Q: The target is a bacterial lipoyl-binding domain-containing protein, or one domain of it: MAEEIVEAPMRGRVIRVHVQSGSRVNEGDKICDIEALKLEVPILATVSGTVKTIHVSAGQTVEGGDPLAVIGE

The starting binder is a nanobody, numbered sequentially along its chain: DVQLVESGGGLVQAGGSLRLSCAASGFTFSSYAIYWGRQAPGKGREWVSGIFPNGITKAYASSVKGRFTISRDNAKNTLYLQMNNLKPEDTALYYCAKFKVKGPKGELDEEDFYWGQGTQVTVSS

Folding the sequences together gives this model.
Amino acid sequence: MAEEIVEAPMRGRVIRVHVQSGSRVNEGDKICDIEALKLEVPILATVSGTVKTIHVSAGQTVEGGDPLAVIGE
Amino acid sequence: DVQLVESGGGLVQAGGSLRLSCAASGFTFSSYAIYWGRQAPGKGREWVSGIFPNGITKAYASSVKGRFTISRDNAKNTLYLQMNNLKPEDTALYYCAKFKVKGPKGELDEEDFYWGQGTQVTVSS
């Protein structure tokens, strides 16, 4: 029943999303990329599991601490 | 007190390499993303690269991607920047920086970071 929330590290704009609900990921796999500070920041899975929810889409602005994805068993 | 102290700068010919270091103290180094920025004479500051606490997530400006490699050694509280294939346009004061808080919100400006004093890199043609 444990779920892990992958959060934005800072304010940024989502460039692309690499997964969808139901995707299987390993720790270190890309979830999405954001642009922040004019850098392309890859957002990586913090645990292995199944993506339960993806909260963002390309073009969306996020703030630091915003949930980006939920990974569960 | 937070301190960030850069070293490793110098004069190098175009095509050459340098490795910069940033010694950190006064905070839990392993818990923060740390960044390299630079400022060329007469120009605004630009961000060059960042590395996240996990040591795997790394970001680069398009102008340096493929040439620069950021890394960190959490046991030594040290951030590194390996700069290869240096070009005259890489000439700048290079500094490391960290956010004052985890998960900052809103548009970031210079007041949202702790900054090092910088180390000069000069690339001759």

Where do they meet?

A: The nanobody's Tyr35, Trp47, Phe52 and Ala59 cover a hydrophobic patch formed by target Pro9, Leu37, Leu39 and Val41. Its third binding loop, CDR3, reaches target Met10, Glu63 and Gly64. All structures and effects on binding described here come from computation rather than measurement.

Q: What does Gly103Asn do in CDR3, where the glycine only grazes target Pro9 and Gly64?

A: It is predicted to stabilize the complex and is carried forward. Asn103 makes no steady target contact, but binder Phe52 gains target Met10, while binder Tyr60 and Lys65 form a backbone hydrogen bond and a salt bridge, respectively, with target Glu40. Replacing a flexible glycine may help indirectly, by restraining the loop.

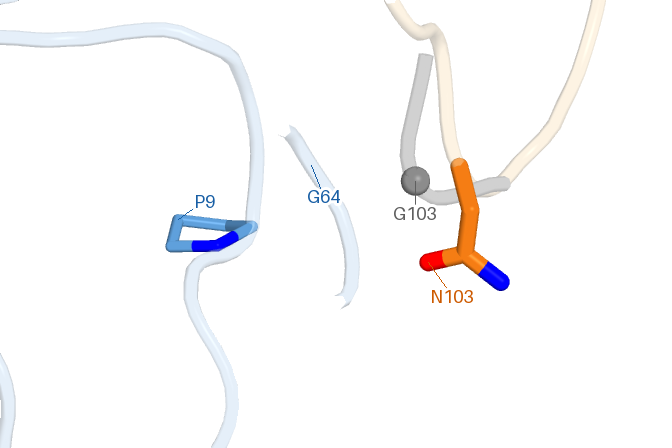
Gly103Asn is shown near target Pro9 and Gly64, with the old side chain gray, the new one orange and target residues blue. The close-ups each come from a single predicted structure, whose polar contacts are dashed; some don't hold up in repeat predictions, and the text doesn't count them.

Q: What about Gly50Ile in CDR2? That glycine just brushes target Leu39.

A: Predicted stability is about the same, so the change is not kept. Ile50 rests against target Leu39, but binder Tyr35 loses that residue, Phe52 loses target Met10, and Tyr60 loses its hydrogen bond. The gain and losses may cancel.

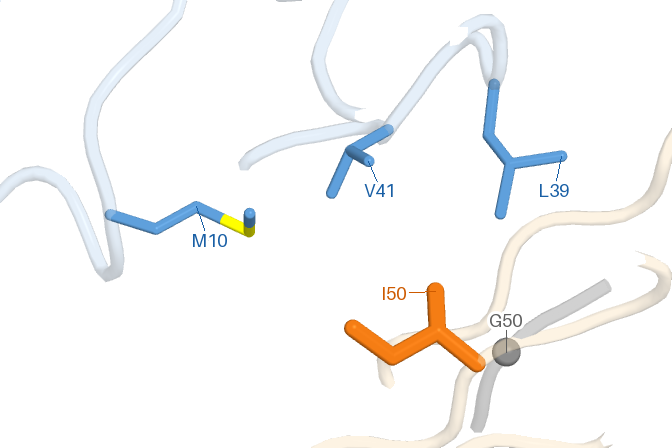
Gly50Ile is shown with target Met10, Leu39 and Val41.

Q: Ile56 lies against target Leu44, and the Gly106 backbone hydrogen-bonds to target Glu63. How does Ile56Val with Gly106Asn fare?

A: The pair is predicted to destabilize the complex and is dropped. The binder cannot be placed reliably, so the new contacts are unknown. Glycine may allow a backbone shape that suits the hydrogen bond, but either change could be responsible.

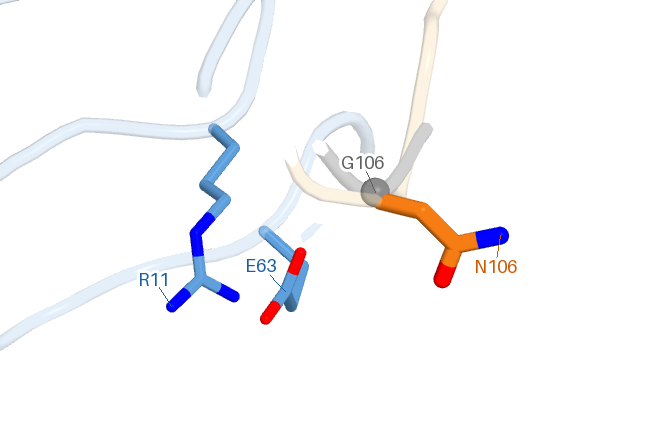
Gly106Asn is shown with target Arg11 and Glu63.

Q: Suppose Ile56Val comes with Phe99Leu, replacing a CDR3 ring that touches target Met10 and Leu37?

A: This is predicted to stabilize the complex, and both changes join the best design so far. Val56 only skims target Leu44, and Leu99 has no steady target contact. The contacts don't explain the gain, and neither change can be credited alone.

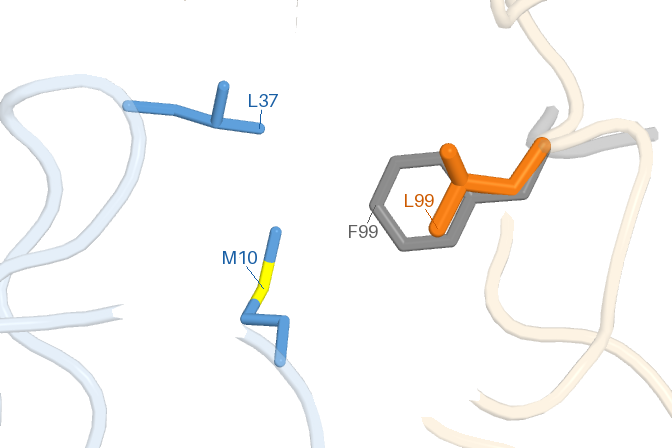
Phe99Leu is shown with target Met10 and Leu37.

Q: And Ala59Lys with Lys105Asn? Ala59 sits against target Leu39 and Val41, while Lys105 lightly touches target Glu63 and Gly64.

A: They are predicted to destabilize the complex greatly and are discarded. No dependable binding arrangement emerges. A long, charged lysine probably fits poorly where a methyl group meets hydrophobic side chains, though the change at 105 may contribute.

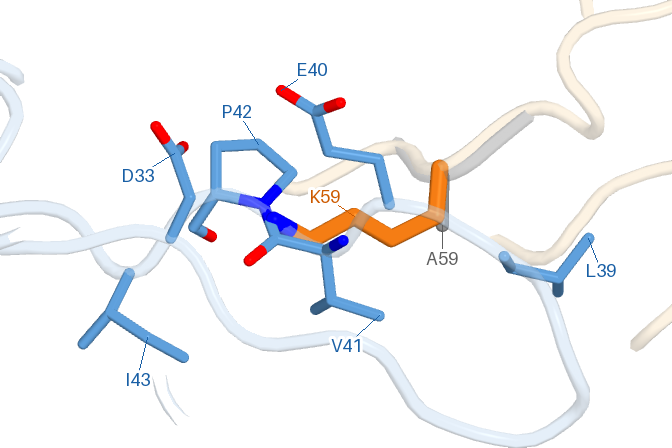
Ala59Lys is overlaid on the earlier design's pose, with target Asp33 and Leu39 through Ile43.

Q: Tyr35, in CDR1, contacts target Leu37 and Leu39, and Gly106 still bonds to target Glu63. What do Tyr35Gln and Gly106Tyr do?

A: A large destabilization is predicted, so neither stays. The binder's placement is uncertain. Glutamine may cover the leucines less well than an aromatic ring, and a bulky residue at 106 may distort the loop.

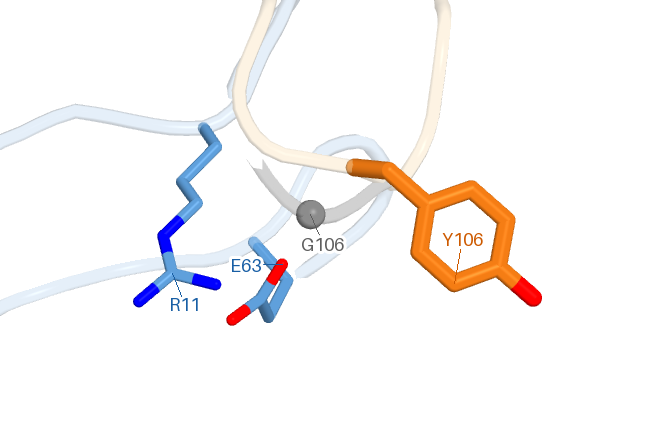
Gly106Tyr is shown with target Arg11 and Glu63.

Q: How about Tyr35Phe at that same position, plus Leu108Phe in CDR3, where the leucine touches target Leu37?

A: Predicted stability is essentially unchanged, and the best design so far stands. Phe35 keeps target Leu37 and trades target Leu39 for Met10, while Phe108 reaches target Met10, Arg11 and Leu37. Both rings seem tolerated, but touching more residues brings no evident advantage.

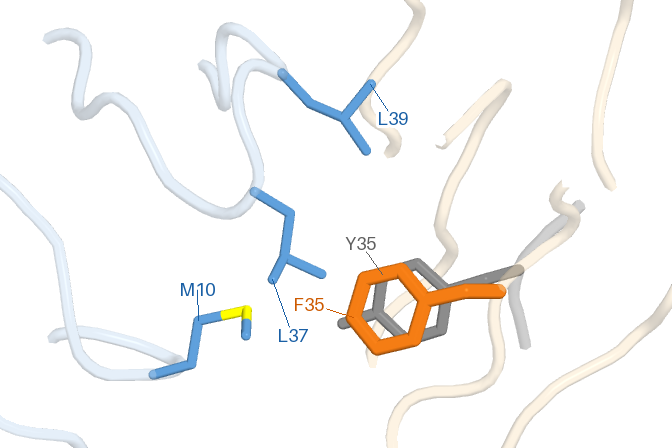
Tyr35Phe is shown with target Met10, Leu37 and Leu39.

Q: Lys58 grazes target Glu40 and Pro42, and Asn103 grazes target Pro9. What happens with Lys58Val and Asn103Tyr?

A: They are predicted to destabilize the complex and are left out. Both new residues make only glancing contacts. Binder Tyr35 shifts from target Leu39 to Met10 and binder Phe113 gains target Leu37, but the hydrogen bond and salt bridge to target Glu40 disappear. Those losses may outweigh the new packing.

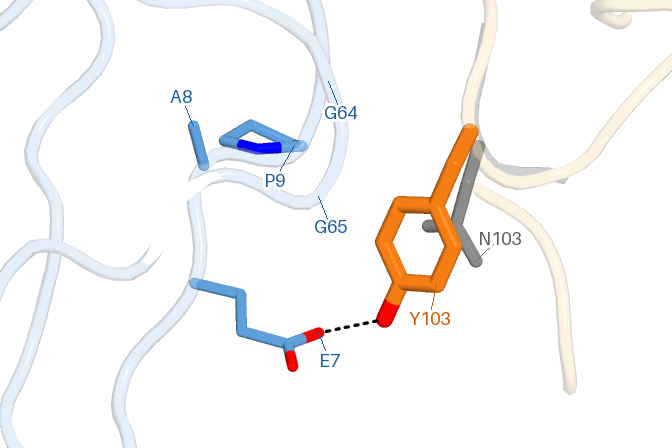
Asn103Tyr is shown with target Glu7, Ala8, Pro9, Gly64 and Gly65.

Q: What about Ser31Asn together with Gly50Ile? Ser31, in CDR1, has no steady target contact, and Gly50 still brushes target Leu39.

A: Together they are predicted to stabilize the complex, and both are kept. Asn31 remains off the interface, while Ile50 meets target Met10 and Leu39, plausibly filling a gap. Binder Tyr35 again loses target Leu39, and Tyr60 its hydrogen bond. Since Gly50Ile alone makes no difference in the earlier design, the gain may depend on Asn31 or on the changes adopted since.

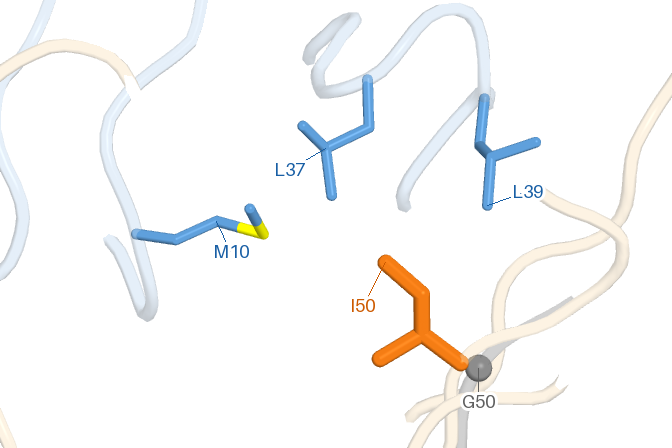
Gly50Ile is shown with target Met10, Leu37 and Leu39.

Q: Phe52 covers target Pro9, Met10 and Val41, and Ala59 meets target Leu39 and Val41. How do Phe52Tyr and Ala59Leu fare?

A: They are predicted to destabilize the complex severely and are dropped. With no trustworthy model of the bound state, the cause is a guess: the added hydroxyl may be buried without a partner, or leucine, like lysine, may be too large for position 59.

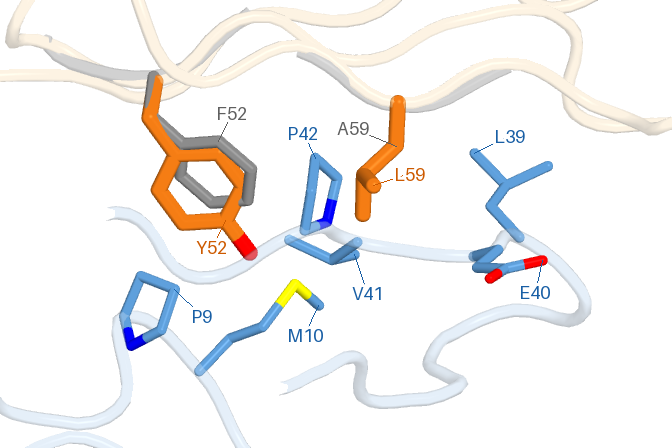
Phe52Tyr and Ala59Leu are overlaid on the earlier design's pose, with target Pro9, Met10 and Leu39 through Pro42.

Q: And Thr57Met with Gly106Trp? Thr57 skims target Val41, Pro42 and Leu44, and Gly106 now only grazes target Arg11 and Glu63.

A: The pair is predicted to destabilize the complex, so it is set aside. Met57 reaches target Ile43 and Trp106 lies against target Arg11 and Glu63, but binder Leu108 loses target Leu37. Bulk at 106 may pull CDR3 away from the hydrophobic patch.

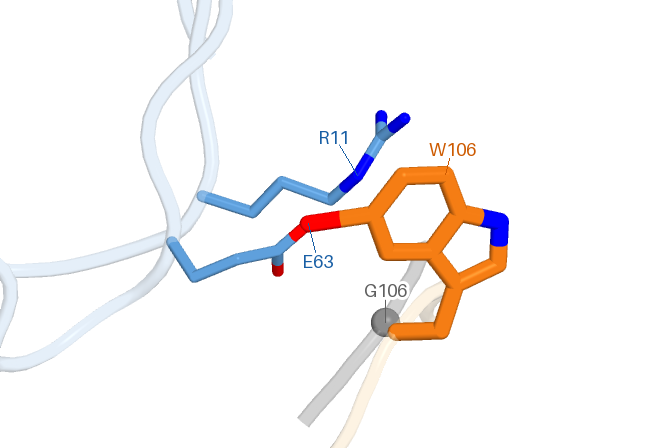
Gly106Trp is shown with target Arg11 and Glu63.

Q: Lys58 lightly touches target Pro42, and Glu107 rests against target Arg11. What do Lys58Tyr and Glu107Tyr do?

A: They are predicted to destabilize the complex strongly, and neither is kept. Each tyrosine retains its predecessor's contact, while binder Leu108 loses target Leu37. Removing a negative charge beside the target's arginine is a plausible cost, though it cannot be separated from the change at 58.

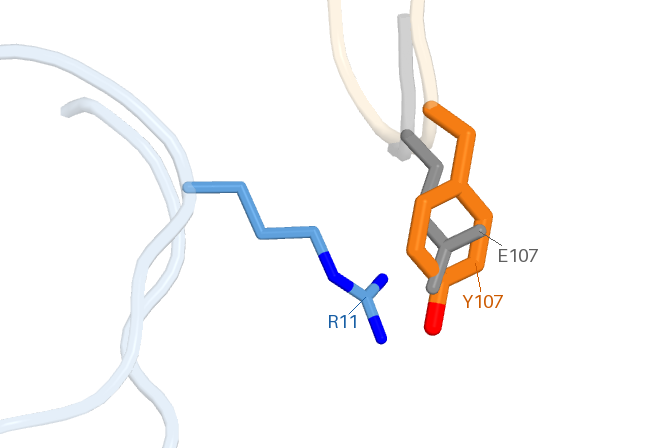
Glu107Tyr is shown with target Arg11.

Q: What about Ile34Met in CDR1 and Lys102Tyr in CDR3? Neither original residue has a steady target contact.

A: They are predicted to stabilize the complex and enter the best design so far. The new residues also lack steady target contacts. However, binder Asn103 and Lys105 now hydrogen-bond to the backbone of target Gly64, and Lys105 leans on target Glu63. The benefit may come from repositioning CDR3.

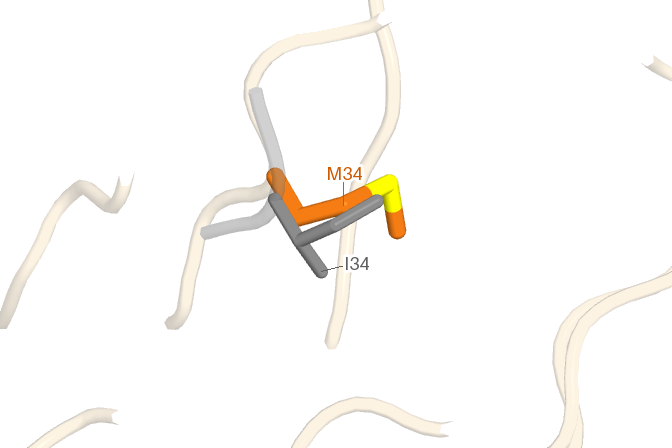
Ile34Met is shown, with no target residue close enough to be drawn.

Q: With Asn103 both touching and hydrogen-bonding to target Gly64, what does Asn103Ile do alone?

A: It is predicted to destabilize the complex, so asparagine stays. Ile103 still touches target Gly64, but its side chain cannot form the hydrogen bond, which likely explains the loss. Binder Pro104 also gains target Met10, while Lys105 loses target Glu63.

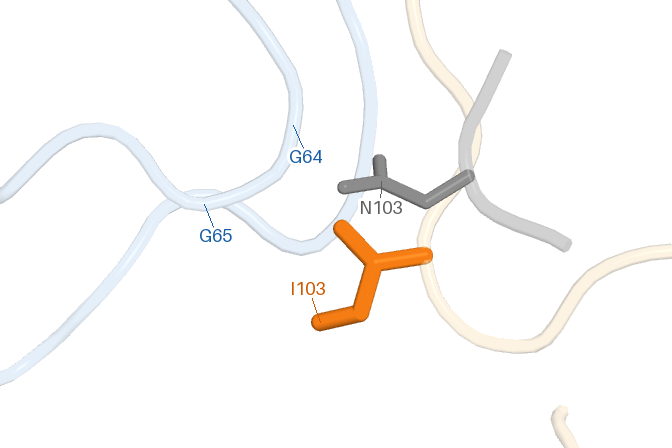
Asn103Ile is shown with target Gly64 and Gly65.

Q: Tyr35 and Leu108 both contact target Leu37. How do Tyr35Thr and Leu108Val fare?

A: They are predicted to destabilize the complex and are not adopted. Thr35 scarcely reaches target Leu37, although Val108 touches target Met10 and Leu37, and binder Phe113 gains the latter. Binder Lys105 loses its links to target Glu63 and Gly64. The shorter side chains may support the interface less well.

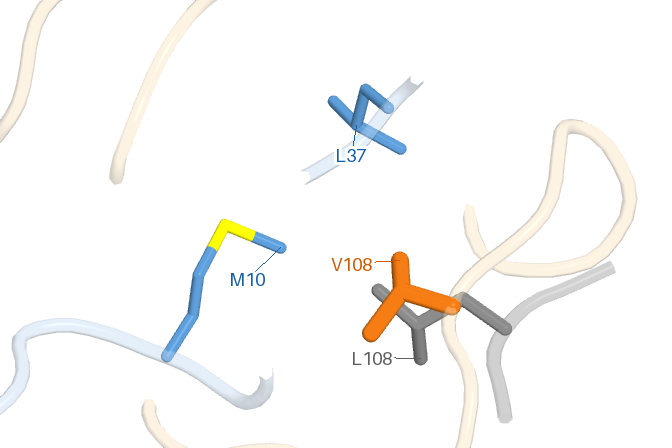
Leu108Val is shown with target Met10 and Leu37.

Q: What if Ile50Gly accompanies Asn103Ile? Ile50 sits against target Leu39, and Asn103 bonds to target Gly64.

A: This is predicted to destabilize the complex greatly and is discarded. Gly50 hardly reaches target Leu39, and Ile103 touches target Gly64 without the hydrogen bond. Among other shifts, binder Phe52 loses target Met10. The drop exceeds that of Asn103Ile alone, suggesting that Ile50 provides useful packing here.

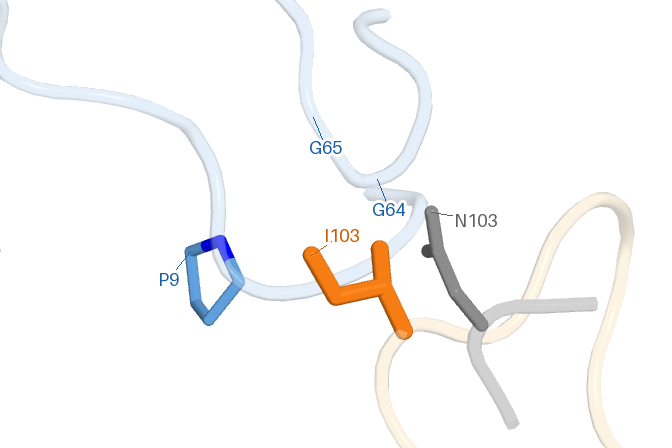
Asn103Ile is shown with target Pro9, Gly64 and Gly65.

Q: Which design is best overall?

A: It carries Ser31Asn, Ile34Met, Gly50Ile, Ile56Val, Phe99Leu, Lys102Tyr and Gly103Asn. Its interface is modelled confidently, and its complex is predicted to be far more stable than the starting one.

Its sequence is: DVQLVESGGGLVQAGGSLRLSCAASGFTFSNYAMYWGRQAPGKGREWVSIIFPNGVTKAYASSVKGRFTISRDNAKNTLYLQMNNLKPEDTALYYCAKLKVYNPKGELDEEDFYWGQGTQVTVSS

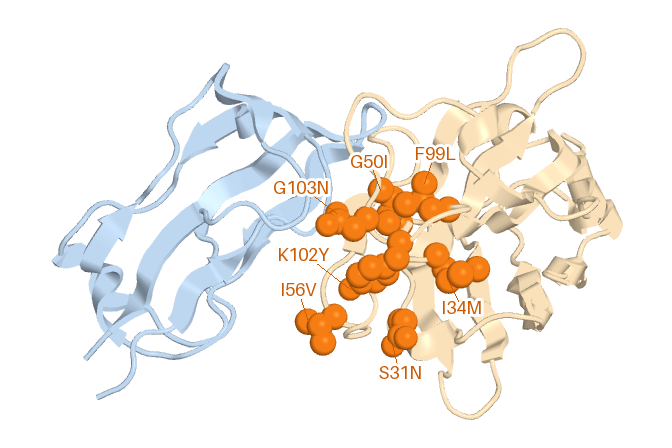
The whole final complex is shown with the target pale blue, the binder pale orange and side chains that differ from the start as orange spheres.

Q: What does this target want from a binder?

A: The predictions favor closely fitted hydrophobic cover over target Pro9, Met10, Leu37, Leu39 and Val41, supplied by binder Tyr35, Trp47, Ile50, Phe52, Ala59 and Leu108. Position 35 appears to suit an aromatic ring, 50 a branched hydrophobic side chain, 59 a small one, and 108 leucine or phenylalanine.

Beside that patch, they favor polar partners from CDR3: Asn103 and Lys105 for the backbone of target Gly64, the Gly106 backbone for target Glu63, and Glu107 for a salt bridge with target Arg11. Residues outside the interface may help position these.

They disfavor isoleucine at 103 and a return to glycine at 50. Less certainly, because the changes come in pairs, they also disfavor bulk at 59, tyrosine at 52, smaller polar residues at 35, and replacing Lys58, Gly106 or Glu107.